# Mutations in a minibinder against an Enterobacterales peptidase

The target is a peptidase from Enterobacterales: MNRLDPTNNPTPAHELFHLYQYGYALFKQRWYLEGMAKWMETVFKPEEPVSIAMTAPVDCTAWYSQSYNGAIFWQGVVNHYSAIPVTLGPMTYSNQQPVFRKTVFSGGAMAAPLLTALSQQSTRLTQQYQRPMREWSEKQQHQPQDNETICGVVNQLLSTTP

The starting binder is: MSEKAERAFLEFIELAARANQKFLAIAKSPTKEGLKRLKELKKQFIERFKRIIKAAGVRISDEELKSLDKFFDSIIKEFEKELKRRKRR

Backbone model:
């Protein structure tokens, strides 16, 4: 029943975001996979998202063990990476509650170049470690050394923002 | 090219919002007609998601399509469970 409650339940959006992530790259490290999906949910929540201050280069190692709490990290990346916000159009549930809890969203300017860069790194790692193209095993998707690849992409993003 | 990826992401956000709006609204009153609508909605969202990913310049694998199927099927199964629960009570 609580999964089926329409008010403040972003679960369909969260799980669809995983599939969007997988369209770009097959990484499953939880601080990225679950953390970024949890960050995306903030568009449906009224609270100001919690974040950290980011200074490039960032040391990601404390985040590698995180799951949903990784959302704090990804909001920090968004805040550091300047963006032109997009106005989210009105949309309501049948009970007249708004679907979007914010009228503006700037995450696309971060998410698009991040996911594009991860796709490029996924191709490189596939070749470097002879992984099956677009069919990484579960173990390969969770490789701890790939945390450094994800962190490298983040630092590249932070060094190229205006 | 990053403009295409950014547009695709924003279209994804709208699709995800539509999923939240439509699936949750139907789930509010579990009925046999609602189950039929969920199955139709699954087909529509899968096709829309494929178009968004293609527009972003990435390909979706057969394994990812299975995962998309499983995602919607899990929602449909929860709906079926609630429908059965209400009939017993």
């Amino acid at each position: 029943m609580n999964r089926l409650d329409p008010t403040n339940n972003p679960t369909p959006a969260h799980e669809l975001f995983h599939l969007y992530q997988y369209g770009y790259a097959l990484f499953k490290q939880r601080w990225y996979l679950e953390g970024m999906a949890k960050w995306m949910e903030t568009v449906f929540k009224p609270e100001e998202p919690v974040s950290i201050a980011m200074t490039a280069p960032v040391d990601c190692t404390a985040w590698y063990s995180q799951s949903y709490n990784g959302a704090i990290f990804w909001q920090g990346v968004v805040n550091h990476y300047s963006a032109i916000p997009v106005t989210l159009g009105p949309m309501t549930y049948s009970n007249q509650q708004p679907v979007f809890r914010k009228t503006v969203f700037s995450g696309g300017a971060m998410a698009a170049p991040l996911l594009t860069a991860l796709s490029q790194q996924s191709t490189r790692l596939t070749q470097q470690y002879q992984r099956p193209m677009r069919e990484w095993s579960e173990k390969q998707q969770h490789q701890p050394q790939d945390n450094e690849t994800i962190c490298g992409v983040v630092n590249q993003l932070l060094s190229t923002t205006p | 090219m990053s403009e295409k990826a950014e547009r695709a992401f924003l279209e994804f956000i709208e699709l995800a919002a539509r999923a939240n709006q439509k699936f949750l609204a139907i789930a509010k009153s579990p009925t046999k007609e609602g189950l039929k609508r969920l199955k139709e909605l699954k087909k529509q969202f899968i096709e829309r998601f494929k178009r968004i990913i293609k527009a972003a310049g990435v390909r979706i694998s057969d394994e990812e399509l299975k995962s998309l199927d499983k995602f919607f099927d899990s929602i449909i199964k929860e709906f079926e469970k609630e429908l059965k629960r209400r009939k017993r009570r």

All structures and outcomes here are computational predictions about the interface, not measurements.

## N20->D and A56->E

Would you expect N20->D and A56->E to help the starting binder engage the target? No, they should hinder engagement.

In binder helix 1, N20 only grazes the target, whereas D20 hydrogen-bonds to target T11 and the A13 backbone. In helix 2, E56 loses alanine's light touch on target Y24, and nearby binder I53 leaves target Y20. Partly burying a charge may cost more than the new bonds repay, but either mutation could be responsible. The starting design remains the current lead.

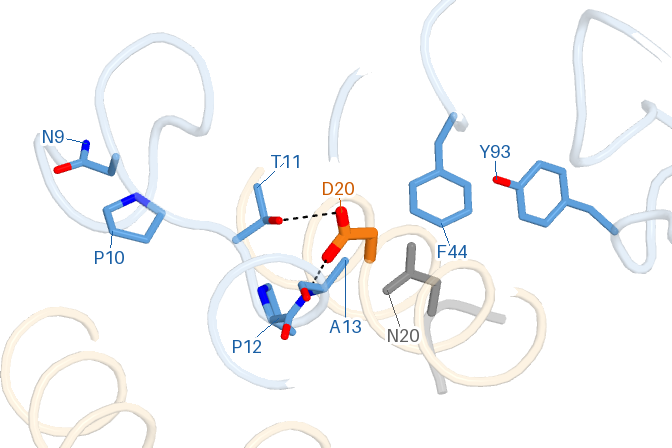
N20->D near target T11, P12 and A13, with the old side chain gray, the new one orange and target residues blue. These views use one predicted model apiece and draw its polar contacts as dashes; the text counts only contacts that most of the models share.

## E6->A, N20->Y and E64->D

Can you predict the consequence of E6->A, N20->Y and E64->D for target engagement? Probably much weaker engagement.

In the current lead, E6 in helix 1 rests against target G108, while E64 in helix 3 meets target Y22 and forms a salt bridge with target R134. Shortening both could sacrifice these contacts, and tyrosine may crowd binder position 20. The mutant cannot be placed reliably on the target, so these explanations are conjecture.

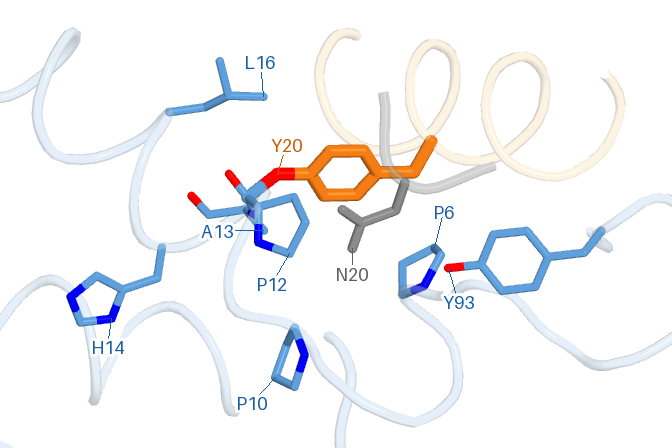
N20->Y beside target P10, P12, A13 and Y93.

## I13->F and A17->E

If I13->F and A17->E were made, would binding to the target suffer? Yes, predicted binding would suffer badly.

Both positions lie in helix 1, with I13 against target M40 and F100, and A17 against target F44, M91 and F100. The mutant has no dependable bound structure. A bulky ring and a carboxylate plausibly fit this greasy surface poorly, though their effects cannot be separated.

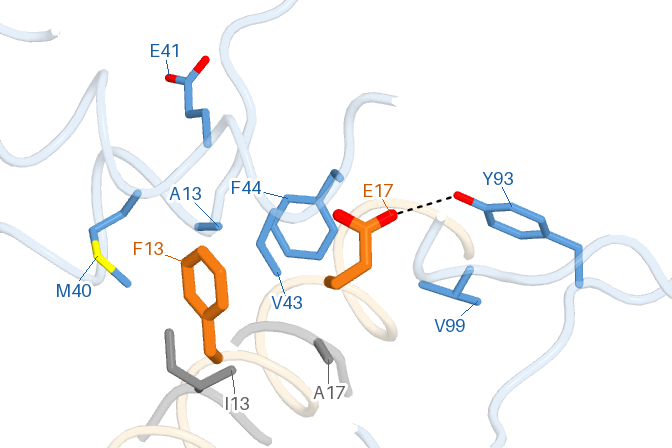
I13->F and A17->E with target M40, V43, F44 and V99.

## N20->T, A25->Q and F71->Y

Would you expect N20->T, A25->Q and F71->Y to help this binder? No, they should weaken engagement.

Two faint helix 1 contacts become firmer: T20 meets target P12, and Q25 hydrogen-bonds to target S94. In helix 3, however, F71 sits against target P12, E15 and L16, whereas Y71 merely brushes target R3 and E15. Losing that aromatic packing may outweigh the gains.

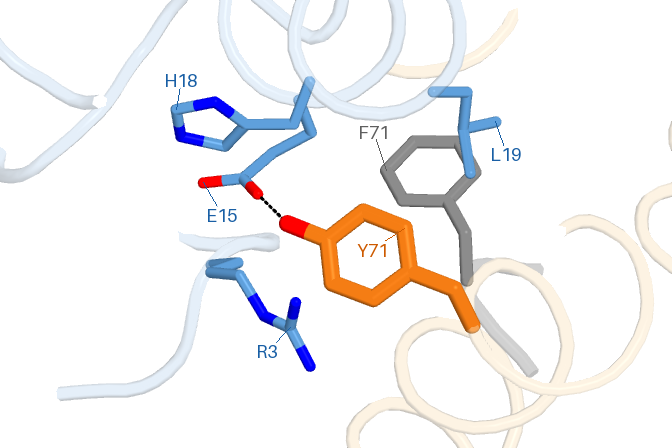
F71->Y near target R3, E15, H18 and L19, with the old binder overlaid on the new pose.

## A5->M and F72->Y

What do you predict A5->M and F72->Y will do to engagement? They probably weaken it.

Binder A5 in helix 1 fits against target A112, and binder F72 in helix 3 against target L16. Both replacements make only glancing contacts, suggesting that the longer chain or the added hydroxyl spoils the fit. The starting design is still the current lead.

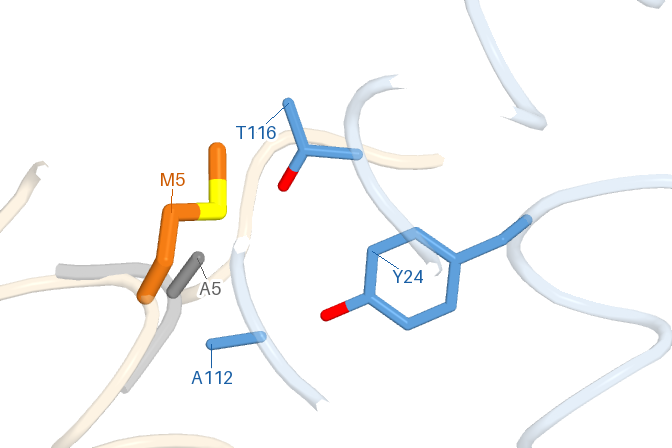
A5->M beside target Y24, A112 and T116.

## E14->R

If E14->R were made, would binding suffer? No, binding is actually predicted to improve.

E14 in helix 1 hardly reaches target M91, whereas R14 hydrogen-bonds to the backbone of target T87. Arginine is long and can donate a hydrogen bond to a carbonyl, which glutamate cannot. This likely explains the gain, even as binder R18 loosens from target M91. The mutant becomes the current lead.

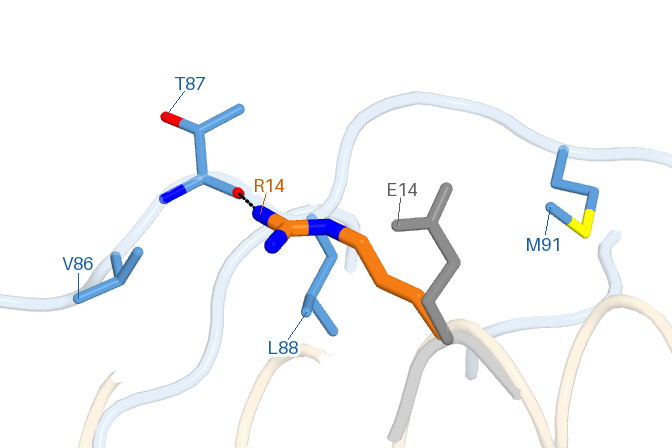
E14->R with target V86, T87, L88 and M91.

## A25->E and E78->W

Would you expect A25->E and E78->W to help the binder engage its target? Yes, they should help.

Late in helix 1, A25 has no lasting contact, but E25 lies against target Y93 and S94 and hydrogen-bonds to the latter's backbone. In helix 3, W78 trades a salt bridge with target R3 for packing against target D5 and P6. The new bond, the broad indole surface or both may contribute. Both mutations carry forward.

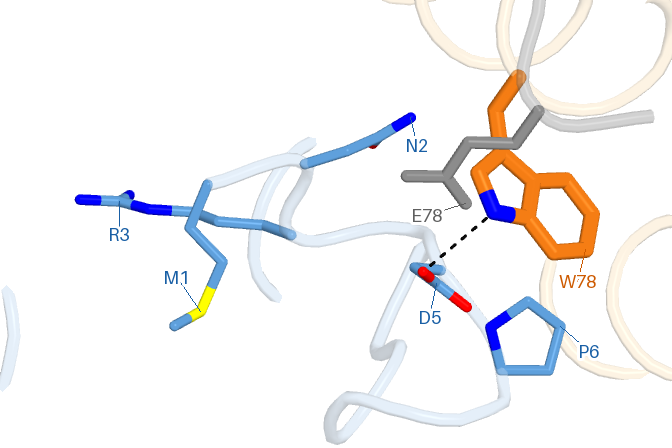
E78->W beside target R3, D5 and P6.

## L10->Y, N20->T and L24->N

Can you predict how L10->Y, N20->T and L24->N affect engagement? They probably strengthen it.

All three lie in helix 1. Y10 keeps leucine's contacts with target V86 and F105 and adds hydrogen bonds to the target backbone at F105 and G108. Where L24 only skims target P12, N24 meets target P6 and Y93 and bonds to the backbone of target T7, N8 and N9. T20 gives up asparagine's bond to target A13, so the gain may come from the other two mutations. All three enter the current lead.

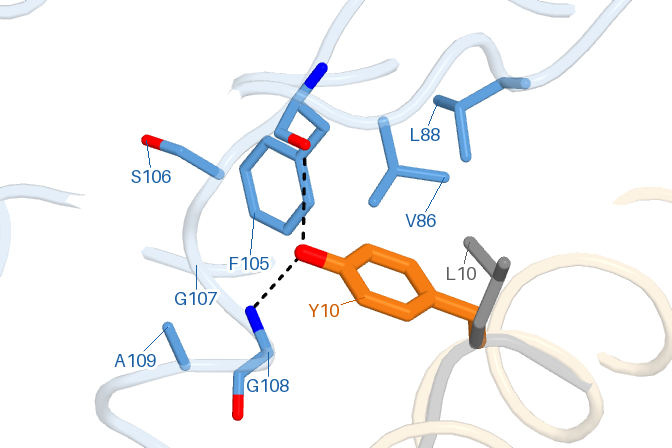
L10->Y with target V86, F105, S106, G107 and G108.

## A19->V and I53->M

If A19->V and I53->M were made, would binding suffer? No, modelled binding would improve.

In helix 2, I53 touches target G23, while the longer, flexible M53 also reaches target Y20 and Y24. V19 in helix 1, like alanine, scarcely meets the target. Methionine therefore seems the likelier contributor, though it is not tested alone. Binder F9 also regains its packing against target Y20. Both mutations are kept.

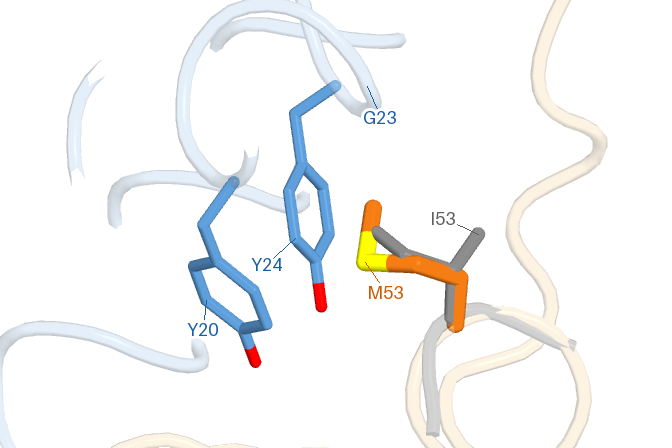
I53->M beside target Y20, G23 and Y24.

## F9->Y and F12->L

Would you expect F9->Y and F12->L to help engagement? No, they should hinder it severely.

In helix 1, F9 nestles among target F17, Y20, W39 and F105, and F12 against target L16, F17 and Y20. The replacements keep most of their neighbors, although Y9 loses target F105 and the bond from its own backbone to target Y20. These changes hardly explain so large a drop. A buried hydroxyl or the smaller leucine may fit poorly. Neither is kept.

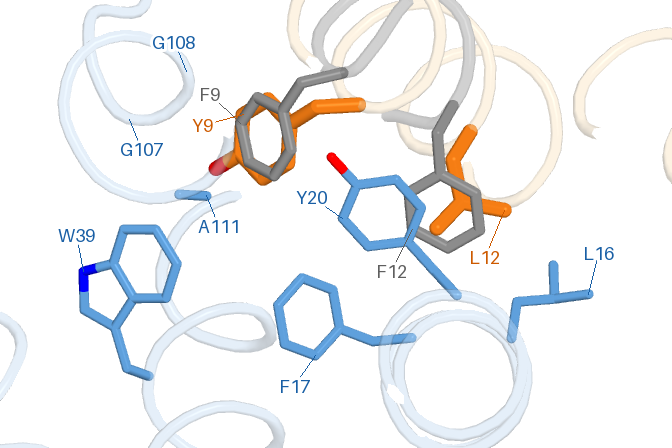
F9->Y and F12->L among target L16, F17, Y20 and W39.

## A5->V, Y10->H and V19->L

What consequence do you predict for A5->V, Y10->H and V19->L? Probably no real change in engagement.

Two marginal helix 1 positions gain contact, V5 with target Y24 and A112, and L19 with target P12 and L16. H10 stays against target V86 and F105 but keeps only the backbone bond to target G108. Gains and losses may cancel, and the current lead stands.

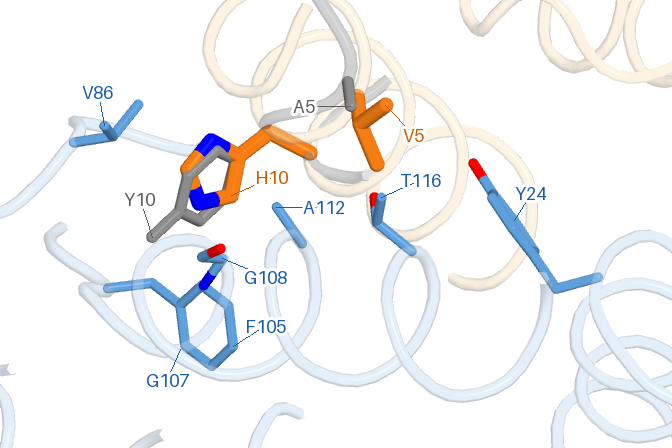
Y10->H and A5->V with target Y24, V86, F105, G108 and A112.

## Y10->M and N24->L

If Y10->M and N24->L were made, would binding suffer? No, it is expected to hold steady.

Both helix 1 positions lose their hydrogen bonds to the target backbone, yet M10 still covers target V86 and F105, and L24 still meets target Y93. Nonpolar packing may compensate, since polar groups must shed water before bonding. The current lead is unchanged.

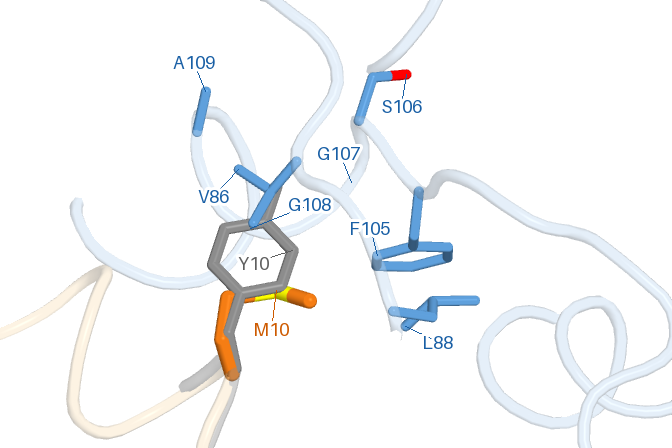
Y10->M near target V86, F105 and G108.

## F79->Y

Would you expect F79->Y to help this binder engage the target? No, predicted engagement seems unaffected.

Neither ring at this helix 3 position makes lasting contact with the target, which probably explains why the hydroxyl matters so little. The binder keeps F79.

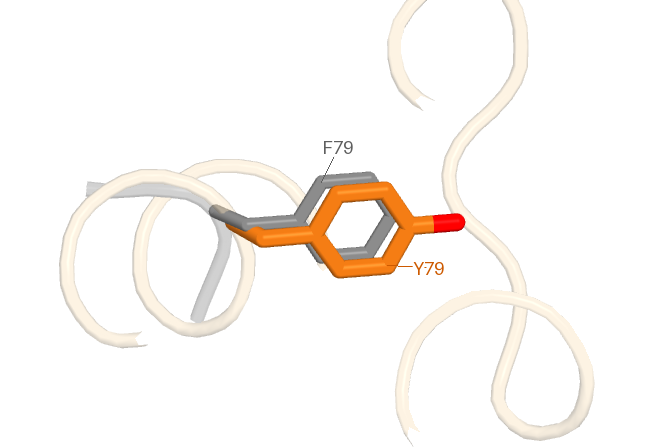
F79->Y, with no target residue close enough to be drawn.

## Y10->L and E64->I

Can you predict the effect of Y10->L and E64->I on engagement? It probably stays about the same.

L10 in helix 1 retains target V86 and F105, and I64 in helix 3 retains target Y22. Neither side chain can reproduce the old backbone bonds, to target F105 through G108 and to target G23 respectively. Packing again seems sufficient, but the mutant does not displace the current lead.

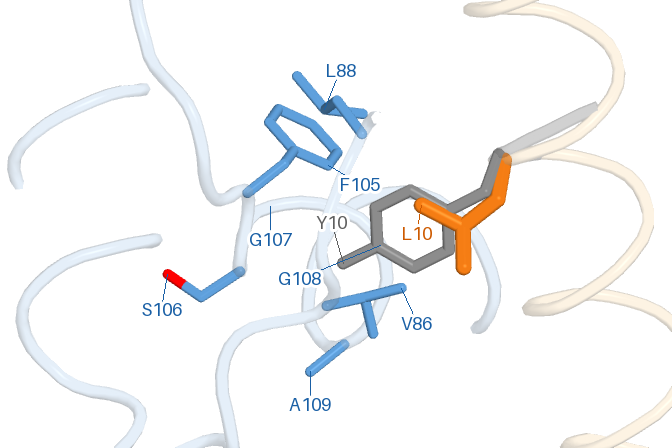
Y10->L near target V86, F105 and G108.

## R18->Y and F49->K

If R18->Y and F49->K were made, would binding suffer? Yes, predicted binding would fall sharply.

Position 18 in helix 1 only grazes target M91 with either side chain. In helix 2, F49 lies across target L16, L19 and Y20, whereas K49 keeps only L19, adding a bond to its backbone. Exchanging a ring for a charge on this hydrophobic patch is the likelier cause. Neither mutation is kept.

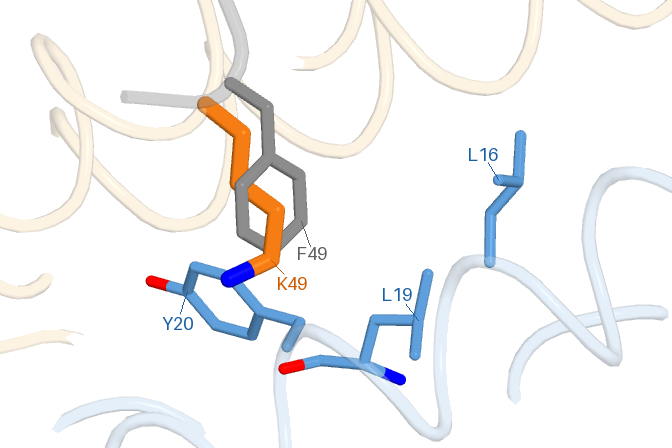
F49->K beside target L16, L19 and Y20.

## What this target wants from a binder

The best design carries L10->Y, E14->R, A19->V, N20->T, L24->N, A25->E, I53->M and E78->W, and is predicted to engage far better than the start.

Its sequence is: MSEKAERAFYEFIRLAARVTQKFNEIAKSPTKEGLKRLKELKKQFIERFKRIMKAAGVRISDEELKSLDKFFDSIIKWFEKELKRRKRR

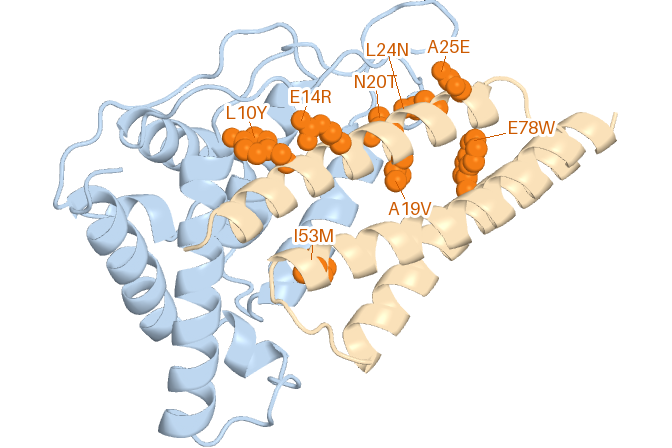
The final complex, with the target pale blue, the binder pale orange and the mutated side chains as orange spheres.

The predictions favor a hydrophobic center. Binder F9, F12, F49 and F71 cover the target helix bearing L16, F17, L19 and Y20, while compact binder I13 and A17 face target M40, F44 and F100. A flexible methionine at binder position 53 extends this packing to target Y24.

Around that center, they favor binder R14 reaching the target backbone, and E25 together with W78. Binder position 10 appears to need packing against target V86 and F105 more than hydrogen bonds, and positions 24 and 64 accept polar or nonpolar side chains in the combinations tried.

The predictions argue against charge at binder positions 17 and 49, extra bulk at 13, a smaller side chain at 12, aspartate or tyrosine at 20, and hydroxyls on F9, F71 or F72. Each of these cautions is inferred from a mutant carrying more than one mutation.